This document concerns a nanobody that binds a YgiT-type zinc finger domain-containing protein from unclassified Lachnospiraceae.

Target, numbered sequentially: MKTCICDKCKKEIKINIEEMVIGHDNDGEEIIEQFFICPECNAHYTVFISDKFMRTKMRIMQGLMGKTYNQNARNALLKEMQEHFKKLKAKYNRT

Starting nanobody, also numbered sequentially: QVQLQESGGGLVQAGGSLRLSCAASGNSPAFFMRGWYRQAPGKEREFVAAIIVGGSTNYADSVKGRFTISRDNAKNTVYLQMNSLKPEDTAVYYCASLFEQYWGQGTQVTVSS

The two are predicted to dock like this:
């Protein structure tokens, strides 16, 4: 059973990852948040946010992970994805 | 810091089954994108299966219908159920955390004819 210490209430808690549509882009594609809730204090913890751009990049990353010669491409893609995730967190007020 | 530990490999006859486990340790809940890769002697490492946000799964064509990736959130563990094993499945199987770029040390699977 996966547990961690909640940053807010400091109790050891069981983590259950949940998913929720939190918006749509201009083309109607879903914006999806993966998160968990502390069962003791109800603190909300965002694990990830994905839009169409992010999901497309995940599929490319899966292909690149299998080849050792792709390290530079993987690093560049990871940086791009991390930057995009920061933008999504700010846009959807998940800081 | 996340560490990945594979287990469950071994020697099995063709047609048999094995279940691999990938346990993540550390203080991060980031287990939403994990995958299995494999490398046979003299070959490039290749994609086997991944489970990503929302529980969506993806498989290499060579294993579709025989392998199943799954996740146990409570144990922070990802599994690869391998059925109908073939000698061609012989390889070192690696667990990877796709977003965080962590790799396990690998577990040997050997399928005898």
């Amino acid at each position: 059973m996966k547990t961690c210490i909640c940053d807010k209430c400091k109790k050891e808690i069981k983590i259950n990852i949940e998913e929720m549509v939190i918006g749509h882009d201009n083309d109607g594609e879903e914006i999806i948040e993966q998160f968990f809730i502390c069962p003791e204090c109800n603190a909300h913890y965002t694990v990830f946010i994905s839009d169409k751009f992010m999901r497309t990049k995940m599929r490319i990353m899966q292909g690149l992970m299998g080849k050792t010669y792709n390290q530079n491409a993987r690093n560049a893609l990871l940086k791009e994805m991390q930057e995009h995730f920061k933008k999504l967190k700010a846009k959807y007020n998940r800081t | 810091q996340v560490q990945l530990q594979e287990s469950g490999g071994g020697l099995v006859q063709a047609g048999g089954s094995l279940r691999l486990s990938c346990a993540a340790s550390g203080n991060s809940p980031a287990f939403f994108m994990r995958g299995w890769y494999r490398q046979a002697p003299g070959k490039e490492r290749e994609f086997v299966a991944a489970i990503i946000v929302g529980g969506s799964t993806n498989y290499a064509d060579s294993v579709k219908g025989r392998f199943t990736i799954s996740r146990d959130n409570a144990k922070n563990t990802v599994y690869l159920q391998m059925n109908s094993l073939k000698p061609e499945d012989t390889a070192v199987y690696y667990c990877a955390s796709l977003f965080e770029q962590y790799w396990g040390q690998g577990t040997q699977v050997t399928v005898s004819s």

Every structure and every binding outcome below is computed from modelled interfaces; none is measured.

Problem: Suppose someone swaps in phenylalanine 99 to serine, in CDR3 of the starting nanobody. Would that be an upgrade for binding?

Solution: No, a downgrade is predicted. In the working design, Phe99 packs against target residues Phe48, Leu78 and Met81. With Ser99, the model no longer settles on a clear interface. A likely reason is that serine is small and polar, so it offers little to these nonpolar neighbours. The working design stays unchanged.

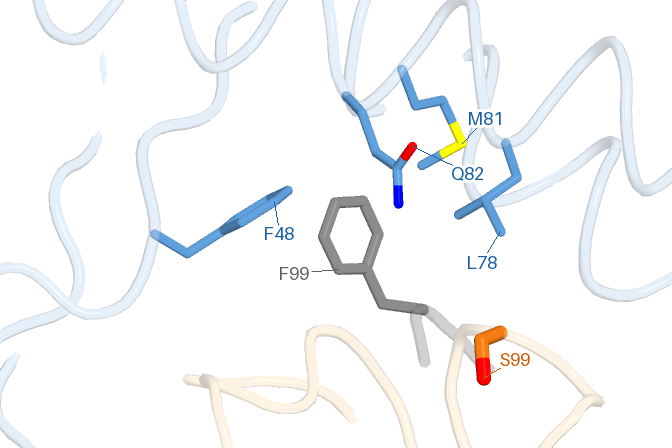
Phenylalanine 99 to serine, laid onto the earlier design's pose: old side chain gray, new one orange, and target residues Phe48, Leu78, Met81 and Gln82 blue. Throughout, dashed lines are the polar contacts of just the one model drawn; the text counts only contacts that most of the models share.

Problem: Does glycine 54 to tyrosine, in CDR2, bring about stronger binding than that of the working design?

Solution: No, the predicted binding weakens. Gly54 has no side chain, and its backbone hydrogen-bonds to the target's Glu19. The tyrosine mutant yields no dependable pose, so its new contacts cannot be read. Perhaps the bulky ring crowds a spot where only backbone fits. The replacement is dropped.

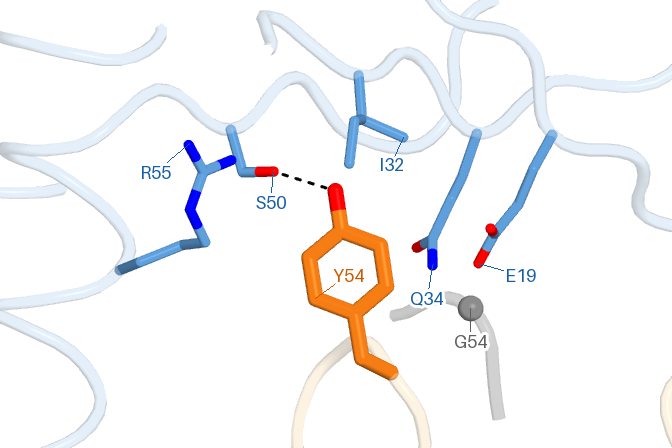
Glycine 54 to tyrosine, with target residues Glu19, Ile32, Gln34, Ser50 and Arg55.

Problem: Does alanine 96 to arginine, at the start of CDR3, weaken the interaction between the binder and the target?

Solution: Yes, it is predicted to weaken the interaction. Ala96 makes only slight contact with the target's Met65, and the arginine mutant has no well-defined interface. Arginine is long and charged, which probably suits the space near a nonpolar methionine poorly. Alanine stays.

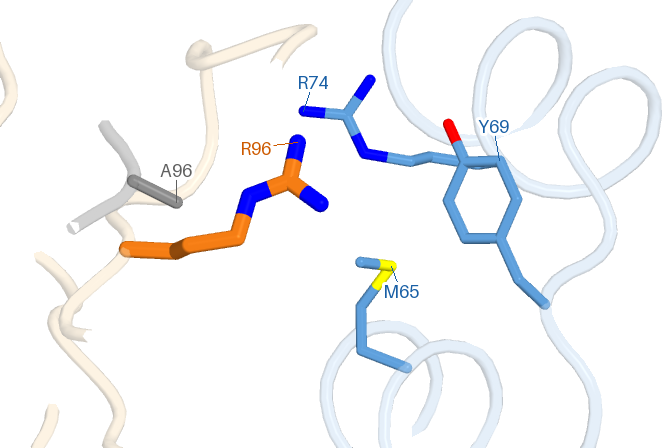
Alanine 96 to arginine, with target residues Met65, Tyr69 and Arg74.

Problem: Can I order a mutant with four replacements, glycine 26 to proline (CDR1), isoleucine 52 to leucine and valine 53 to alanine (both CDR2), and leucine 98 to glutamine (CDR3), without worrying about losing binding?

Solution: No, binding likely drops. In the working design, the backbone of Gly26 hydrogen-bonds to the target's Lys2, Ile52 packs on Met58, Val53 on Gln34 and Met58, and Leu98 on Gln62 and Met65. The model finds no reliable placement for the mutant. Trimming Val53 and making position 98 polar may both cost nonpolar contact, but the trial cannot divide the blame. None of the four is kept.

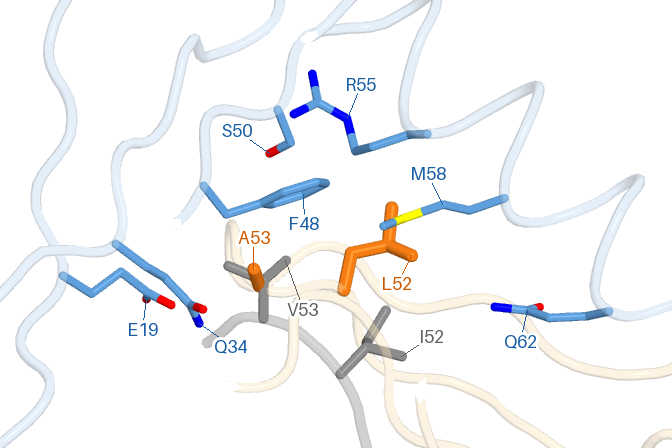
Valine 53 to alanine and isoleucine 52 to leucine, with target residues Glu19, Gln34, Phe48, Ser50, Arg55, Met58 and Gln62.

Problem: How would binding to the target shift if the binder took on valine 53 to lysine, in CDR2?

Solution: It would probably weaken. Val53 rests on the target's Gln34 and Met58, and with Lys53 the predicted interface becomes uncertain. Lysine's charge is a plausible culprit, since it replaces a compact nonpolar group beside a methionine. Valine remains.

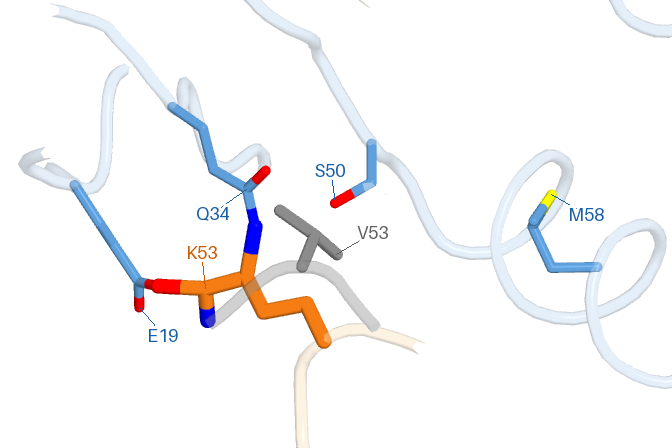
Valine 53 to lysine, with target residues Glu19, Gln34, Ser50 and Met58.

Problem: I'm planning to introduce serine 28 to tryptophan (CDR1), isoleucine 52 to asparagine (CDR2), and serine 97 to asparagine and leucine 98 to isoleucine (both CDR3). What happens to binding?

Solution: Predicted binding decreases. Ser28 has no lasting target contact and Ser97 only grazes Met65, while Ile52 packs on Met58 and Leu98 on Gln62 and Met65. The mutant's pose is too uncertain to interpret. Polar Asn52 may serve Met58 less well than isoleucine, though nothing here isolates it. All four are set aside.

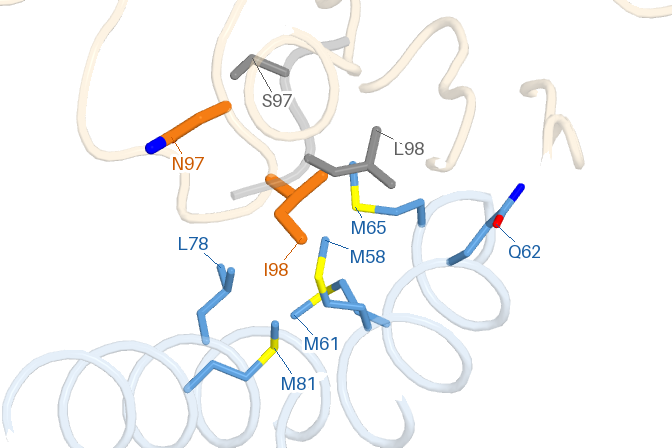
Leucine 98 to isoleucine and serine 97 to asparagine, with target residues Met58, Met61, Gln62, Met65, Leu78 and Met81.

Problem: Suppose someone swaps in phenylalanine 99 to valine, in CDR3. Would that be an upgrade for binding?

Solution: No, more of a wash, by prediction. Phe99 packs on the target's Phe48, Leu78 and Met81; Val99 only brushes Leu78 and Met81. Elsewhere, the binder's Met33 gains packing on Gln62, which may offset the loss. Valine is also still nonpolar, unlike serine. With no gain, phenylalanine stays.

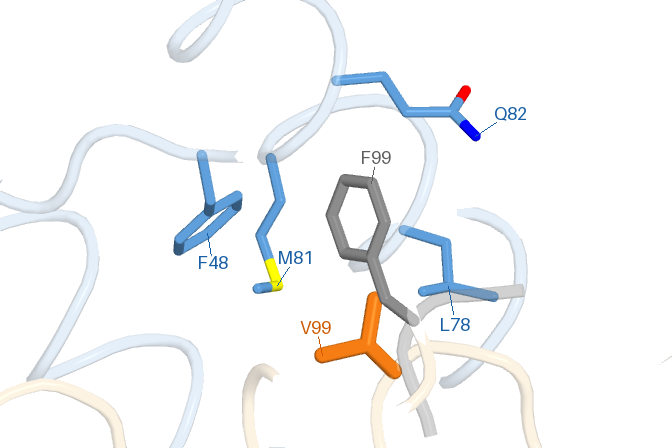
Phenylalanine 99 to valine, with target residues Phe48, Leu78, Met81 and Gln82.

Problem: Does phenylalanine 32 to tyrosine, in CDR1, bring about stronger binding than that of the working design?

Solution: Yes, stronger binding is predicted. Phe32 packs on the target's Gln34 and Phe48. Tyr32 keeps Phe48, adds Val47, and its side chain hydrogen-bonds to Val47's backbone. Nearby, Met33 gains packing on Gln62 while Ala50 loses it. Tyrosine probably helps by keeping the aromatic ring and adding a polar group. Tyr32 is carried forward.

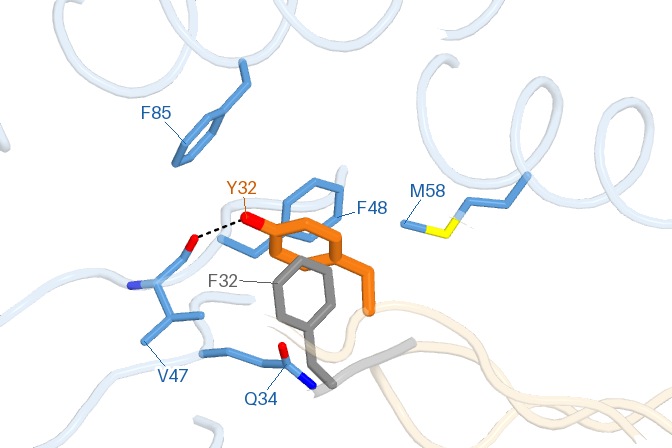
Phenylalanine 32 to tyrosine, with target residues Gln34, Val47, Phe48, Met58 and Phe85.

Problem: Does asparagine 58 to glutamine, in CDR2, weaken the interaction between the binder and the target?

Solution: Yes, and by a large margin in the prediction. Asn58 both packs on and hydrogen-bonds to the target's Gln62; the glutamine mutant gives no trustworthy pose. Both side chains end in the same amide group, so glutamine's extra length is the likely problem. Asparagine stays.

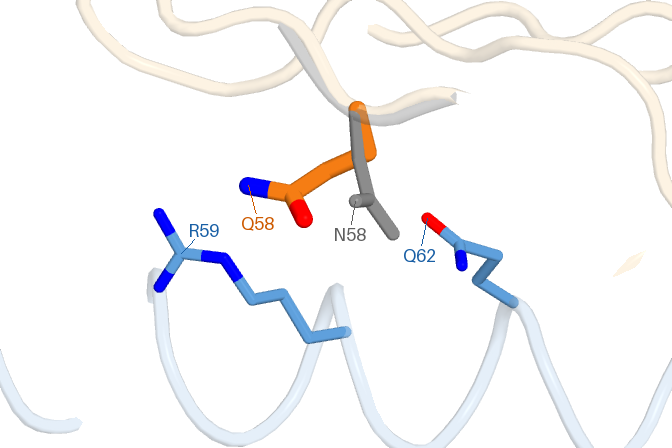
Asparagine 58 to glutamine, laid onto the earlier design's pose, with target residues Arg59 and Gln62.

Problem: Can I order serine 28 to arginine (CDR1), serine 56 to arginine (CDR2), and leucine 98 to phenylalanine and tyrosine 102 to valine (both CDR3) without worrying about losing binding?

Solution: Yes, binding should improve, and greatly. Arg56 forms salt bridges with the target's Glu29 and Glu30 where Ser56 barely meets Arg59, though it also sits near the like-charged Arg55. Phe98 keeps Gln62 and Met65 and adds Met61. Position 28 trades a backbone hydrogen bond to Lys2 for a light touch, and position 102 has no steady contact either way. The new charge pairing is a plausible contributor, but the four are not separated. All are carried forward.

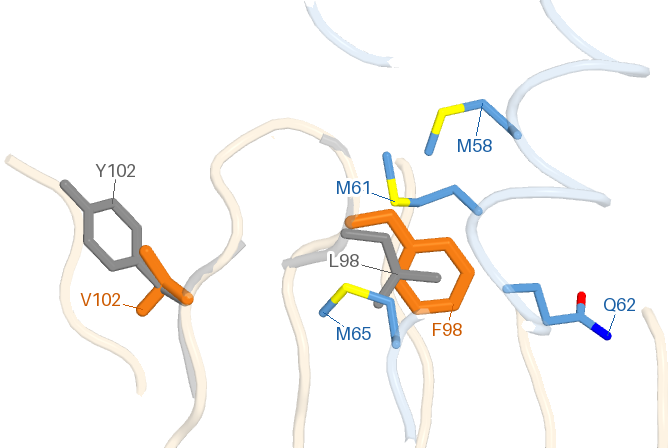
Leucine 98 to phenylalanine and tyrosine 102 to valine, with target residues Met58, Met61, Gln62 and Met65.

Problem: How would binding shift if the binder took on proline 29 to alanine (CDR1), glycine 55 to tyrosine and asparagine 58 to valine (both CDR2), and phenylalanine 98 to leucine (CDR3)?

Solution: It would likely weaken, by a wide margin. Asn58 hydrogen-bonds to the target's Gln62 and packs on Arg59, and Phe98 packs on Met61, Gln62 and Met65. Pro29 and Gly55 make only faint contacts, with Ile17 and Val47 and with Glu19 respectively. The mutant has no clear pose. Valine's side chain cannot hydrogen-bond, which may matter at 58, but the blame stays shared. The working design is unchanged.

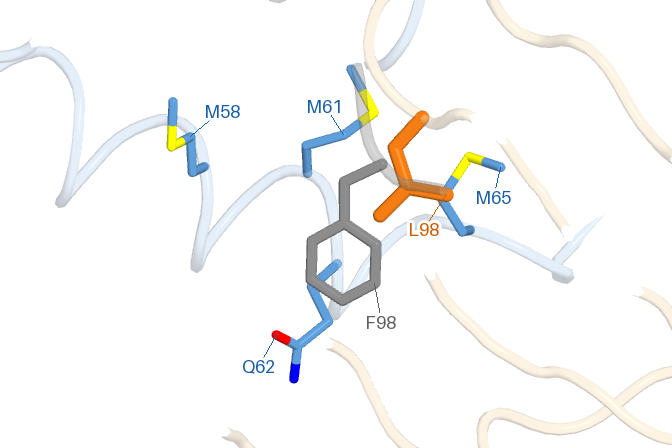
Phenylalanine 98 to leucine, with target residues Met58, Met61, Gln62 and Met65.

Problem: I'm planning to introduce methionine 33 to phenylalanine (CDR1), valine 53 to isoleucine and arginine 56 to threonine (both CDR2), and glutamine 101 to asparagine (CDR3). What happens to binding?

Solution: Predicted binding decreases sharply. Phe33 still packs on the target's Met58, and Ile53 keeps valine's contacts with Ile32, Gln34, Phe48 and Ser50 while adding Glu19. Thr56, however, loses the salt bridges to Glu29 and Glu30, and Asn101 keeps Leu78 but loses a hydrogen bond to Arg74. Uncharged threonine cannot replace arginine's charge pairing, a likely but unproven cause. Nothing is kept.

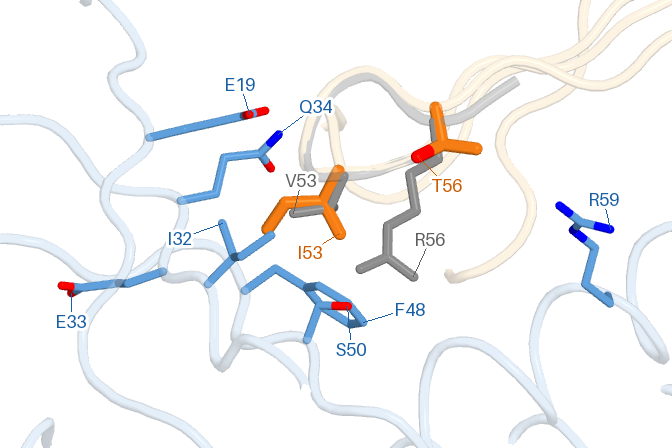
Valine 53 to isoleucine and arginine 56 to threonine, with target residues Glu19, Ile32, Glu33, Gln34, Phe48, Ser50 and Arg59.

Problem: Suppose someone swaps in phenylalanine 98 to valine, in CDR3. Would that be an upgrade for binding?

Solution: Yes, a predicted upgrade. Phe98 packs on the target's Met61, Gln62 and Met65; Val98 gives up Gln62 and touches Met58, Met61 and Met65. In CDR1, Arg28 gains Phe48, Pro29 gains Val47 and Ala30 gains Ile17, while Val53 loses Ile32 and Phe99 loses Gln82. A smaller nonpolar side chain seems to suit this methionine cluster. Val98 joins the working design.

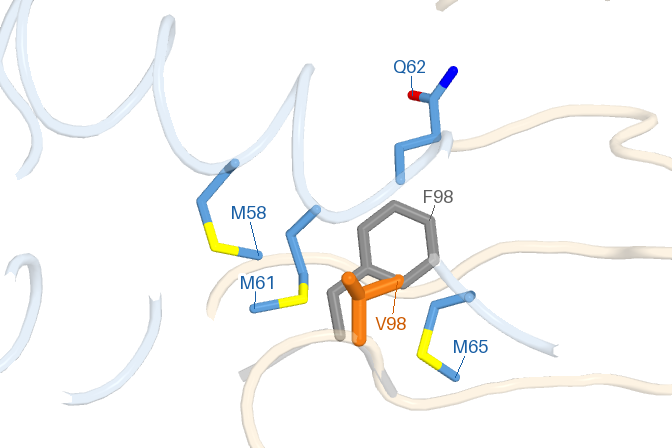
Phenylalanine 98 to valine, with target residues Met58, Met61, Gln62 and Met65.

Problem: Does glutamine 101 to aspartate, in CDR3, bring about stronger binding than that of the working design?

Solution: No; predicted binding matches the reference. Gln101 packs on the target's Leu78, whereas Asp101 packs on Arg74. Val98's backbone gains a hydrogen bond to Arg74, but Tyr32 loses one to Ser50 and Arg28 loses Phe48. Opposite charges should favor Asp101 near Arg74, and the losses elsewhere may cancel that benefit. Glutamine stays.

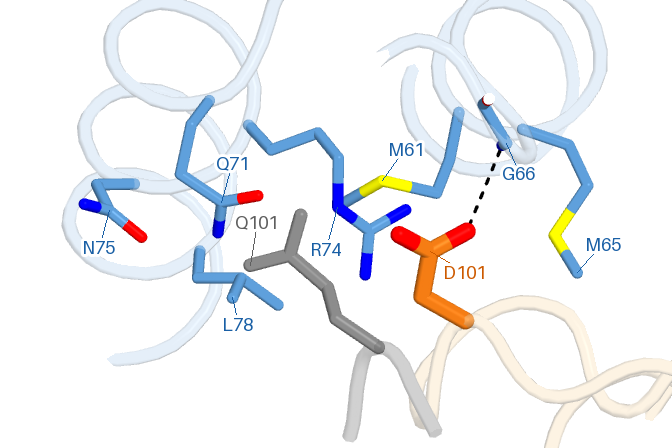
Glutamine 101 to aspartate, with target residues Met61, Met65, Gly66, Gln71, Arg74, Asn75 and Leu78.

Problem: Do arginine 28 to alanine and proline 29 to serine (both CDR1), with glutamine 101 to aspartate and valine 102 to tyrosine (both CDR3), weaken the interaction between the binder and the target?

Solution: Yes, the predicted loss is large. Arg28 packs on the target's Phe48 and hydrogen-bonds to Lys2 through its backbone; Pro29 packs on Ile15, Phe36 and Val47; Gln101 packs on Leu78; Val102 hardly meets Met65. The mutant's interface is unresolved. Aspartate 101 alone is neutral in this same design, so suspicion leans toward the other three or the combination. All four are rejected.

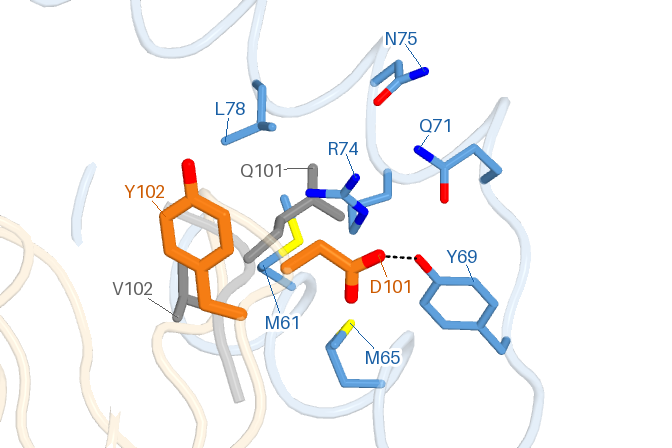
Glutamine 101 to aspartate and valine 102 to tyrosine, with target residues Met61, Met65, Tyr69, Gln71, Arg74, Asn75 and Leu78.

Problem: Can I order arginine 28 to alanine and phenylalanine 31 to leucine (both CDR1), with phenylalanine 99 to leucine and glutamine 101 to asparagine (both CDR3), without worrying about losing binding?

Solution: No, binding likely drops, and steeply. Ala28 loses Phe48 and merely grazes Lys2. Leu31 keeps its backbone hydrogen bond to the target's Gln34. Leu99 keeps Met81 and gains Met61 and a backbone hydrogen bond to Arg74, but loses Phe48, Met58 and Leu78. Asn101 shifts from Leu78 to Arg74. Losing larger side chains at 28 and 99 may reduce packing on Phe48, though no single replacement can be blamed. The working design stands.

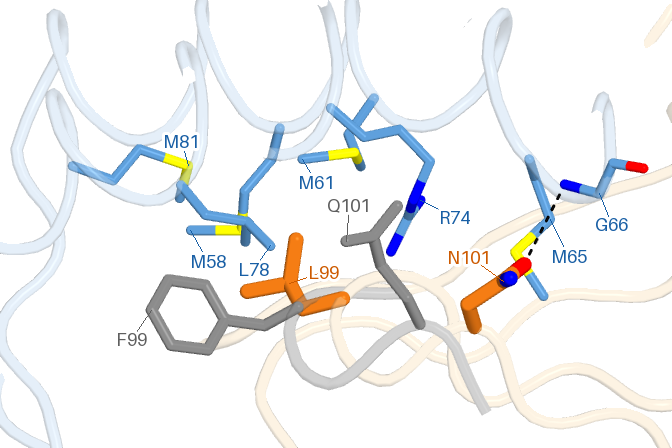
Phenylalanine 99 to leucine and glutamine 101 to asparagine, with target residues Met58, Met61, Met65, Gly66, Arg74, Leu78 and Met81.

Problem: How would binding to the target shift if the binder took on glycine 54 to serine, in CDR2?

Solution: It would likely weaken, and severely. Gly54's backbone hydrogen bond to the target's Glu19 is gone, leaving Ser54 with a glancing touch. Val53 gains packing on Glu19, but Arg28 loses Phe48, Tyr32 loses Met54, and Phe31's backbone loses its hydrogen bond to Gln34. Even a small side chain may be unwelcome here. Glycine stays.

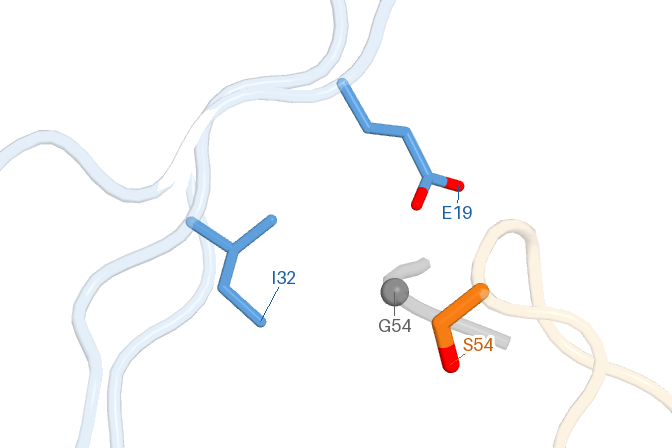
Glycine 54 to serine, with target residues Glu19 and Ile32.

The overall best is therefore the phenylalanine 98 to valine mutant, predicted to bind far better than the start. It carries Arg28, Tyr32, Arg56, Val98 and Val102.

Final nanobody: QVQLQESGGGLVQAGGSLRLSCAASGNRPAFYMRGWYRQAPGKEREFVAAIIVGGRTNYADSVKGRFTISRDNAKNTVYLQMNSLKPEDTAVYYCASVFEQVWGQGTQVTVSS

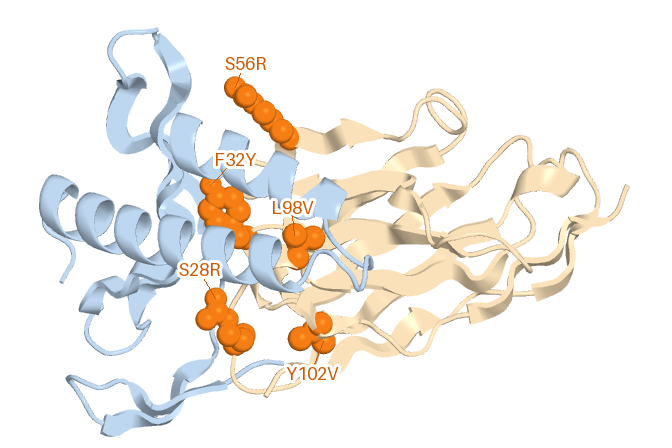
The whole final complex, with the target pale blue, the binder pale orange, and the side chains that differ from the start shown as orange spheres.

What does this target want from a binder? The predictions favor nonpolar side chains in CDR3 facing its methionines, Leu78 and Phe48. At 98, compact valine is favored over phenylalanine; at 99, phenylalanine or valine is tolerated in the starting design, while serine is not. Alanine suits 96 better than arginine.

In CDR1, tyrosine at 32 is favored for combining a ring with a polar group. In CDR2, the predictions favor a bare glycine at 54, whose backbone meets Glu19, and an asparagine at 58 to reach Gln62; even glutamine there is disfavored. Valine at 53 is preferred to lysine.

Arginine at 56 can pair with Glu29, and arginine at 28 can pack on Phe48, but both arrive and leave only in groups, so their separate worth remains uncertain. Position 101 accepts glutamine or aspartate about equally. What the predictions advise against is charge at 53 or 96, a small polar side chain at 99, and any side chain tried at 54.